# Substitutions in a minibinder for a YgiT-type zinc finger protein

A phenylalanine sits between two cysteines in a loop near the N terminus of the target, a bacterial YgiT-type zinc finger protein. Beyond this aromatic landmark, the site extends over several strands and one face of a helix. No binding measurements enter this account; structures and outcomes alike are predictions.

Target sequence: MTCFECGGEIIRKTTSFIMYDTDHKPVLFEDVEAGECTQCGEKYLDGHTVEKIEKILEGGASGSTREIKVPVISLAA

Starting binder, 84 residues: QKFNSDFGYSLKLVRQRQRLRNARGRGREEARRVIRPLIREESRERVERMLEFLTELLENDPNMSPSMRESYQIIRDIVIEVLQ

Modelled complex:
């Protein structure tokens, strides 16, 4: 499979990434089986994974979840 | 069809679909207003590849939900419009 962003080769990889729910709150997805372009780093998901992620983003993360702390740094000075 | 469904969805497209879903409550025109400039900023070659990719995805992914299908059809319609 060829990356549609840059034409590079895509390899299977376990990865993580952040998406934002409908309230604009960040959600970190870990241990995601994906393809990753070796040239530009774009990630590719299968349809089952996409459906699961989108349900979570619409319905909110419920049940047992781990949270991380992220520093907020303002550049408005 | 010869679609490989293992990794058929770029994260970039998934993020664009999320933006479309957030905008669709204000109508199709708002969704077009948000997405069209992003597509117009791409090179023609990349937009043509996006059209090919979206077409293959829409025709060949047996796991695509009706909601995903509708969203990607809207994006493909915008891609077609930009290429005219």
């Amino acid at each position: 499979m060829t990356c549609f962003e840059c034409g590079g080769e895509i390899i299977r990889k376990t990865t993580s990434f952040i998406m934002y729910d409908t309230d604009h709150k960040p959600v970190l997805f870990e241990d995601v089986e994906a393809g990753e372009c070796t040239q530009c780093g774009e990630k590719y998901l299968d349809g089952h994974t996409v459906e699961k992620i989108e349900k979570i983003l619409e319905g909110g993360a419920s049940g047992s979840t781990r949270e991380i702390k992220v520093p907020v740094i303002s550049l408005a000075a | 069809q010869k679609f490989n469904s293992d990794f058929g969805y770029s994260l970039k497209l998934v993020r664009q679909r999320q933006r479309l879903r957030n905008a669709r409550g204000r109508g199709r025109e708002e969704a077009r207003r948000v997405i069209r400039p992003l597509i117009r900023e791409e090179s023609r070659e990349r937009v043509e590849r996006m059209l090919e990719f979206l077409t293959e995805l829409l025709e060949n992914d047996p796991n695509m939900s009706p909601s995903m299908r509708e969203s990607y059809q809207i994006i493909r319609d915008i891609v077609i419009e930009v290429l005219q």

Each step made one substitution in the binder and was compared with the template, the best design up to that point. The first template was the starting binder, which the model could not place on the target with confidence.

(1) Val14Arg, in the binder's first helix, made binding less likely, by the model. It replaced a small hydrophobic side chain with a long, charged one. Neither version had a reliable placement, so no contact could account for the decline, and valine stayed.

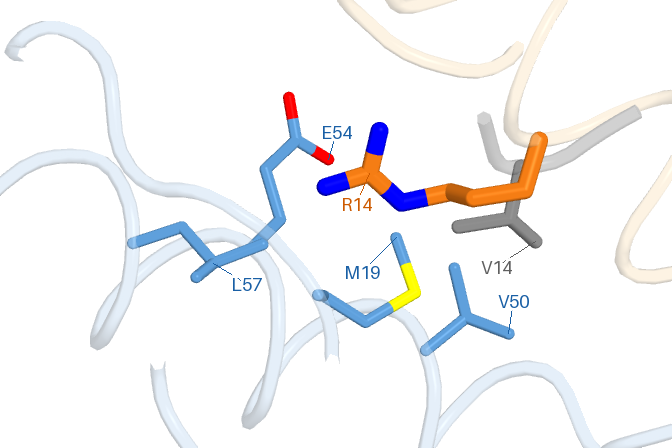
Val14Arg near target Met19, Val50, Glu54 and Leu57, with the old side chain in gray, the new one in orange and target residues in blue. Dashes in these pictures mark polar contacts in a single prediction; only those that persist from model to model count as bonds in the text.

(2) Arg46Lys, in the third helix, left the design about as likely to bind. The exchange preserved a positive charge on a flexible side chain. The binder's position remained uncertain, and the template kept arginine.

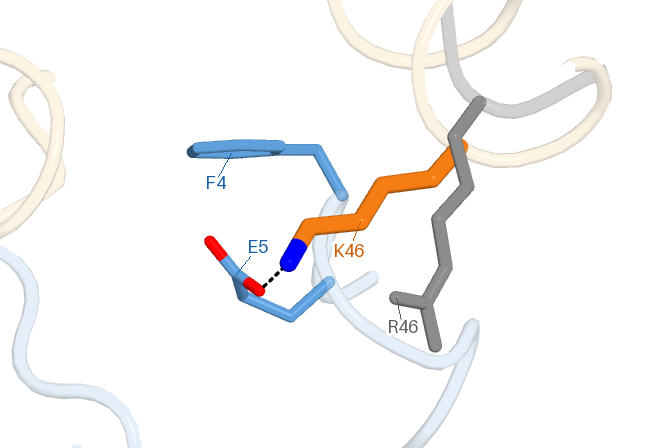
Arg46Lys with target Phe4 and Glu5.

(3) With Arg17Lys, the predicted chance of binding hardly moved. The lysine, in the first helix, formed a salt bridge with Glu54 on the target's helix. Arginine can make the same kind of pair, which may be why nothing was gained. The substitution was dropped.

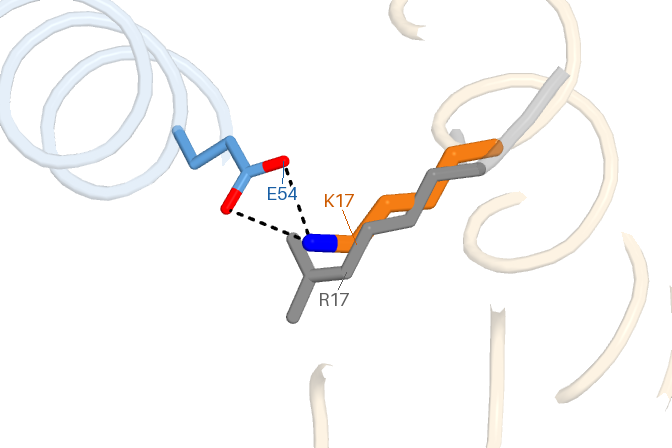
Arg17Lys with target Glu54.

(4) Val14Phe was less likely to bind than the template, by the model. Once more there was no dependable complex to examine. Since an aromatic and a charged replacement had both fared worse, limited room at this position was a plausible inference. Valine was retained.

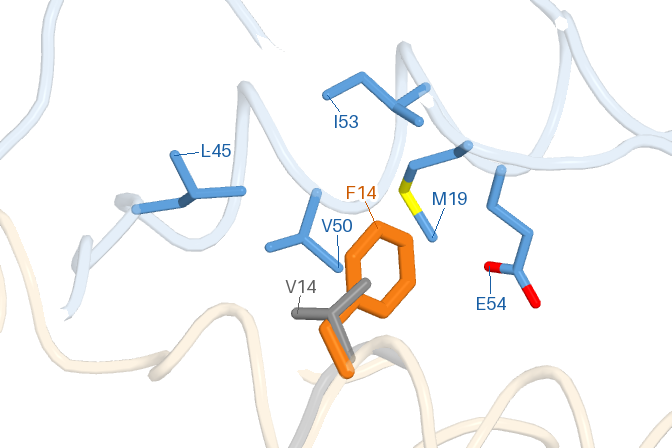
Val14Phe near target Met19, Leu45, Val50, Ile53 and Glu54.

(5) Arg49Tyr, in the third helix, made no appreciable difference to the likelihood of binding. The tyrosine lay against target Phe4, a reasonable partner for an aromatic ring, but this contact brought no advantage over the unplaced template. Arginine remained.

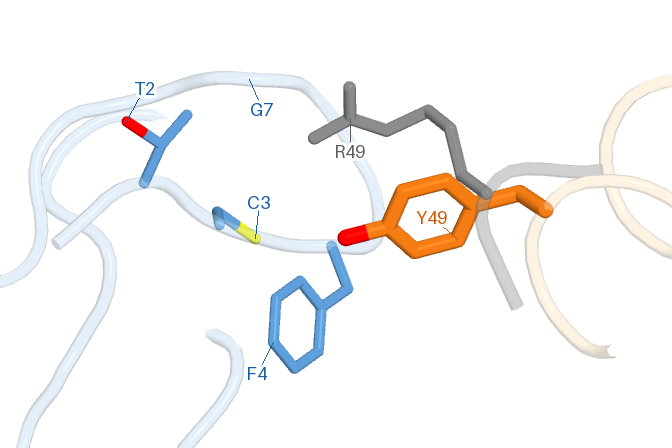
Arg49Tyr beside target Thr2, Cys3, Phe4 and Gly7.

(6) The model found Asp6Trp about as likely to bind as the template. Set in the binder's N-terminal loop, the tryptophan only grazed target Leu45 and Asp46, so its large ring apparently found little to cover. It was not adopted.

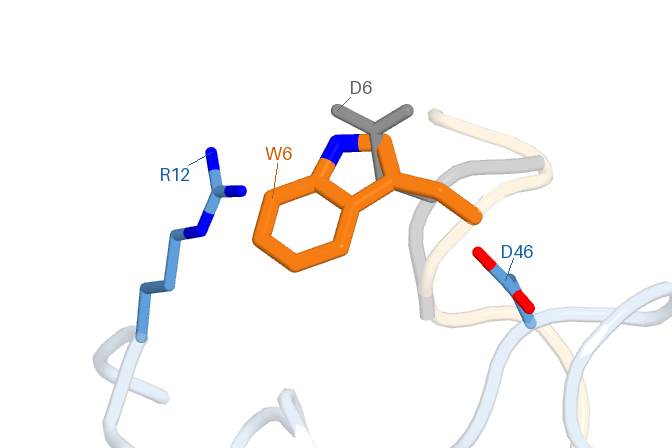
Asp6Trp with target Arg12 and Asp46.

(7) Gln18His, in the first helix, also left the prospect of binding essentially level. Histidine rested against target Met19 and Leu57 and hydrogen-bonded to the backbone of target Tyr20. A polar ring suited this mixed surface, but glutamine can offer a hydrogen bond too, and the template was left as it was.

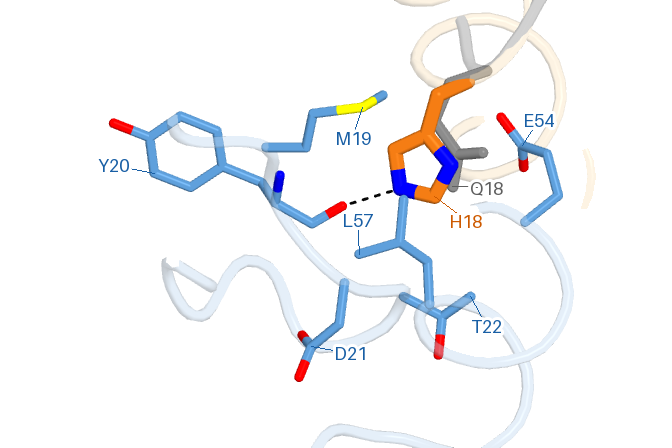
Gln18His among target Met19, Tyr20, Glu54 and Leu57.

(8) Ile78Val, in the fourth helix, made the design more likely to bind, by the model, and gave a new template. The binder now had a defined placement, yet the valine made no lasting contact with the target. The interface therefore did not explain the gain; removing one methyl group may have adjusted the packing of the binder's own helices.

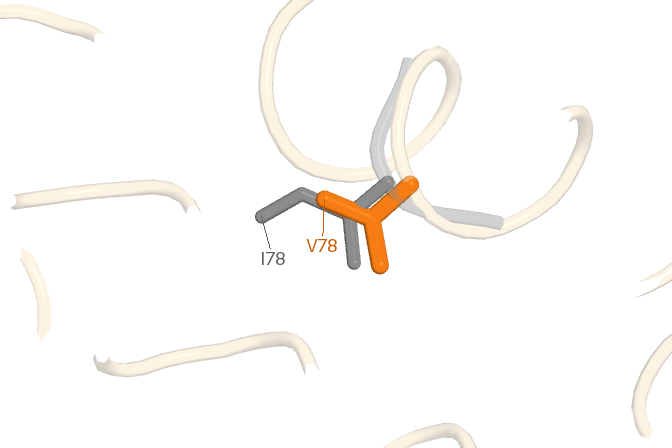
Ile78Val, with no target residue near enough to be drawn.

(9) Met68Leu, on the Val78 template, lowered the predicted likelihood of binding. The methionine, in the fourth helix, had lain against Val50 and Glu51 of the target's helix; with leucine, the placement became uncertain again. A flexible, unbranched side chain probably fitted this surface better than a shorter, branched one. Methionine was kept.

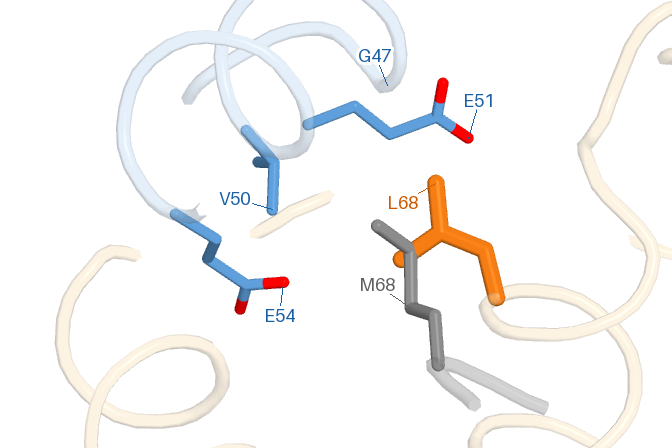
Met68Leu facing target Gly47, Val50, Glu51 and Glu54.

(10) Gln18Met was likewise less likely to bind, by the model. Glutamine had only brushed target Met19, Tyr20, Glu54 and Leu57, yet its replacement left no trustworthy pose. Together with the earlier tolerance of histidine, this suggested that the position needed a side chain able to hydrogen-bond. Glutamine stayed.

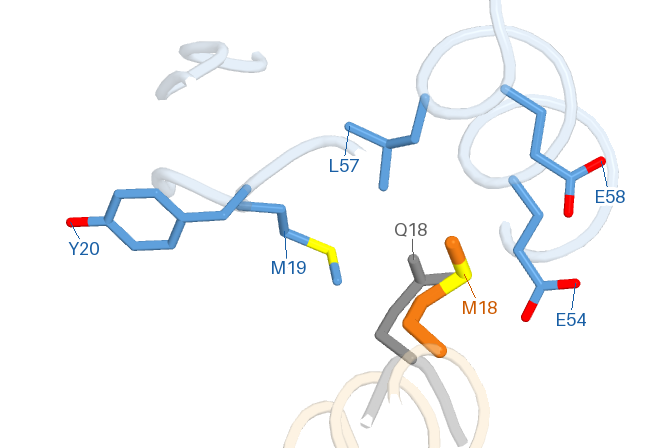
Gln18Met near target Met19, Tyr20, Glu54, Leu57 and Glu58.

(11) With Phe53His, in the third helix, the model judged the design far more likely to bind. Phenylalanine had touched target Phe4 and Tyr44, whereas histidine touched only Phe4. The binder's N-terminal segment also rearranged: its Gln1 met target Thr2, its Phe3 met target Phe4, and its Phe7 left target Tyr44 and Leu45 for Ile10. Binder Ser10 lost contact with target Phe4. The smaller, more polar ring may have allowed the segment to settle around the target's loop. His53 joined Val78 in the template.

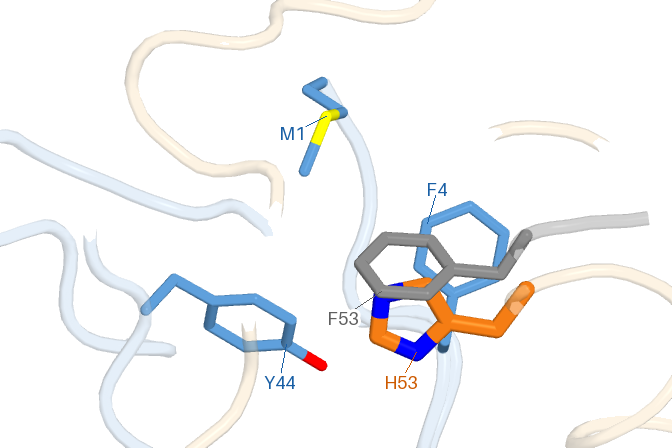
Phe53His with target Met1, Phe4 and Tyr44.

(12) Lys2Pro left the chance of binding much the same. The lysine, in the N-terminal loop, had scarcely reached target Met1, and proline made no persistent contact. Binder Phe3 lost target Phe4 and binder Phe7 traded target Ile10 for Tyr44, while binder Arg17 and Gln18 gained packing against target Glu54 and Met19, respectively. These and other shifts may have offset one another. Proline was not carried forward.

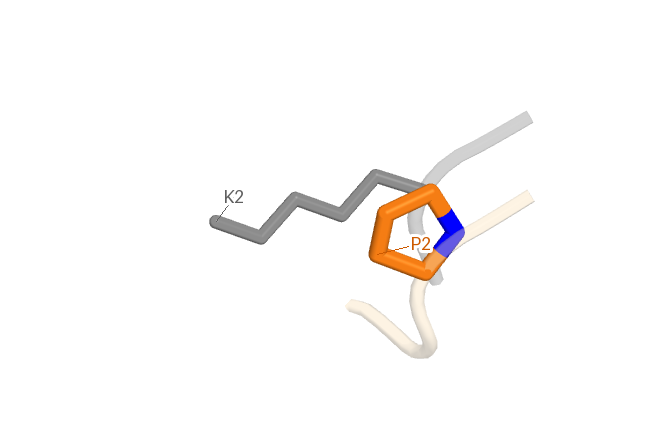
Lys2Pro, with no target residue close enough to appear.

(13) Arg46Leu made binding far less likely, by the model. Arginine had formed a salt bridge with target Glu5, next to Phe4; leucine still touched the glutamate but could not pair with its charge. Binder Gln1, Phe3 and Phe7 also lost the contacts gained in step 11. The positive charge probably helped hold the third helix at the target's loop, consistent with the earlier neutral result for lysine. Arginine was retained.

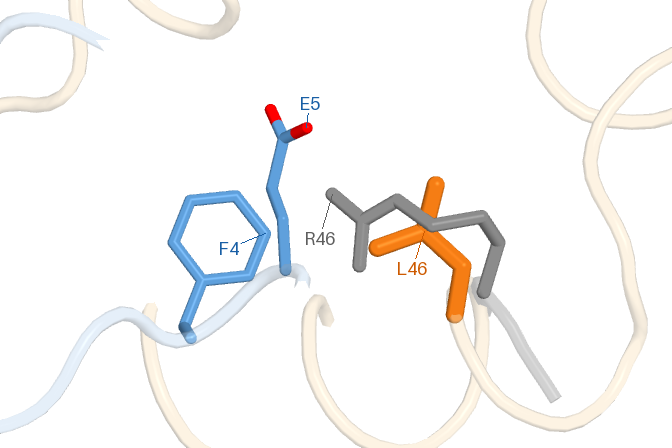
Arg46Leu beside target Phe4 and Glu5.

(14) After Ser5His, the predicted likelihood of binding fell sharply. Serine, in the N-terminal loop, had lightly touched target Leu45 and Asp46, and histidine skimmed only Asp46. Nearby, binder Asp6 lost its salt bridge with target Arg12, and binder Gln1 and Phe3 lost their contacts with target Thr2 and Phe4. The bulkier side chain seemed to disturb the loop's shape, and serine stayed.

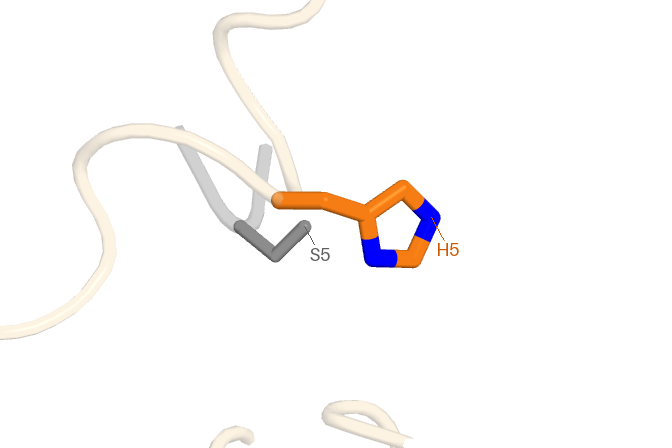
Ser5His, with no target residue within drawing range.

(15) Gly8Ala, in the binder's short strand, was much less likely to bind, by the model. Both residues made a backbone hydrogen bond with target Leu45. With alanine, however, binder Gln1, Phe3 and Phe7 lost contact with target Thr2, Phe4 and Met1, respectively, and gains elsewhere did not compensate. Glycine may have permitted a backbone conformation or close approach that even a methyl group hindered. It remained in the template.

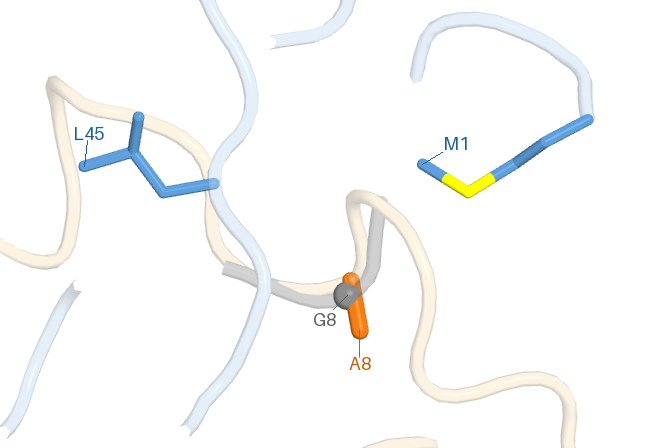
Gly8Ala with target Met1 and Leu45.

(16) Asp6Gln reduced the modelled likelihood of binding. Glutamine preserved the backbone hydrogen bond with target Asp46 but lost aspartate's salt bridge with target Arg12, and binder Phe7 slid from target Ile10 toward Tyr44 and Leu45. The charge pair probably steadied the loop. Tryptophan had been tolerated here, but on a template with no settled placement, where that pair may not yet have mattered. Aspartate was kept.

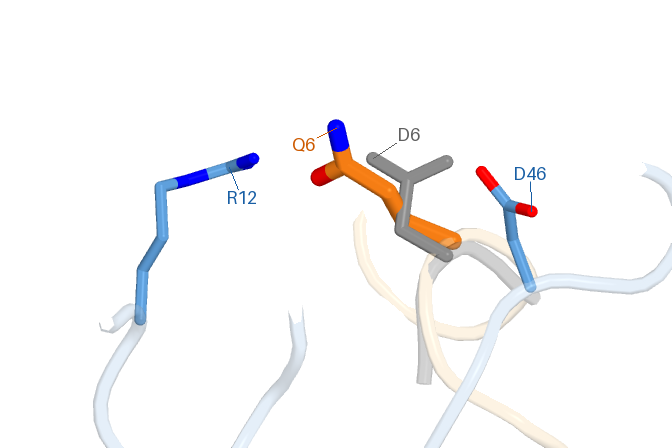
Asp6Gln with target Arg12 and Asp46.

The best design overall was that of step 11, Phe53His/Ile78Val. By the model, it was far more likely to bind than the starting binder, and its interface was predicted with confidence.

Final binder: QKFNSDFGYSLKLVRQRQRLRNARGRGREEARRVIRPLIREESRERVERMLEHLTELLENDPNMSPSMRESYQIIRDVVIEVLQ

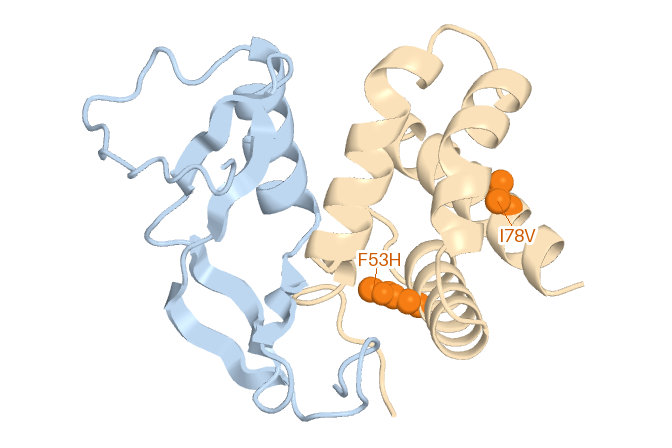
The whole final complex, with the target in pale blue, the binder in pale orange and the side chains that differ from the start as orange spheres.

The predictions favored a binder that surrounded target Phe4, using Phe3 from its loop and Arg49, Glu52, His53 and Glu56 from its third helix. Histidine served much better than phenylalanine at position 53. Two charge pairs supported this end of the site: a basic side chain at binder position 46 for target Glu5, and an acidic one at position 6 for target Arg12.

Along the target's strand, the predictions favored backbone pairing, with binder Gly8 and Tyr9 bonded to target Leu45 and binder Leu11 to target Lys43. Small residues were preferred at binder positions 5 and 8, around the Phe7 that covered target Met1, Ile10, Arg12 and Gly35. Farther along, the favored side chains were a compact Val14 against target Met19 and Val50, a flexible Met68 against target Val50 and Glu51, a basic residue at 17 for target Glu54, and a polar one at 18 for the backbone of target Tyr20. Away from the interface, valine was preferred to isoleucine at binder position 78.

The changes to avoid in the binder, by the model, were added bulk at positions 5, 8 and 14, leucine at 68, methionine at 18, and loss of charge at 6 or 46 once the salt bridges had formed.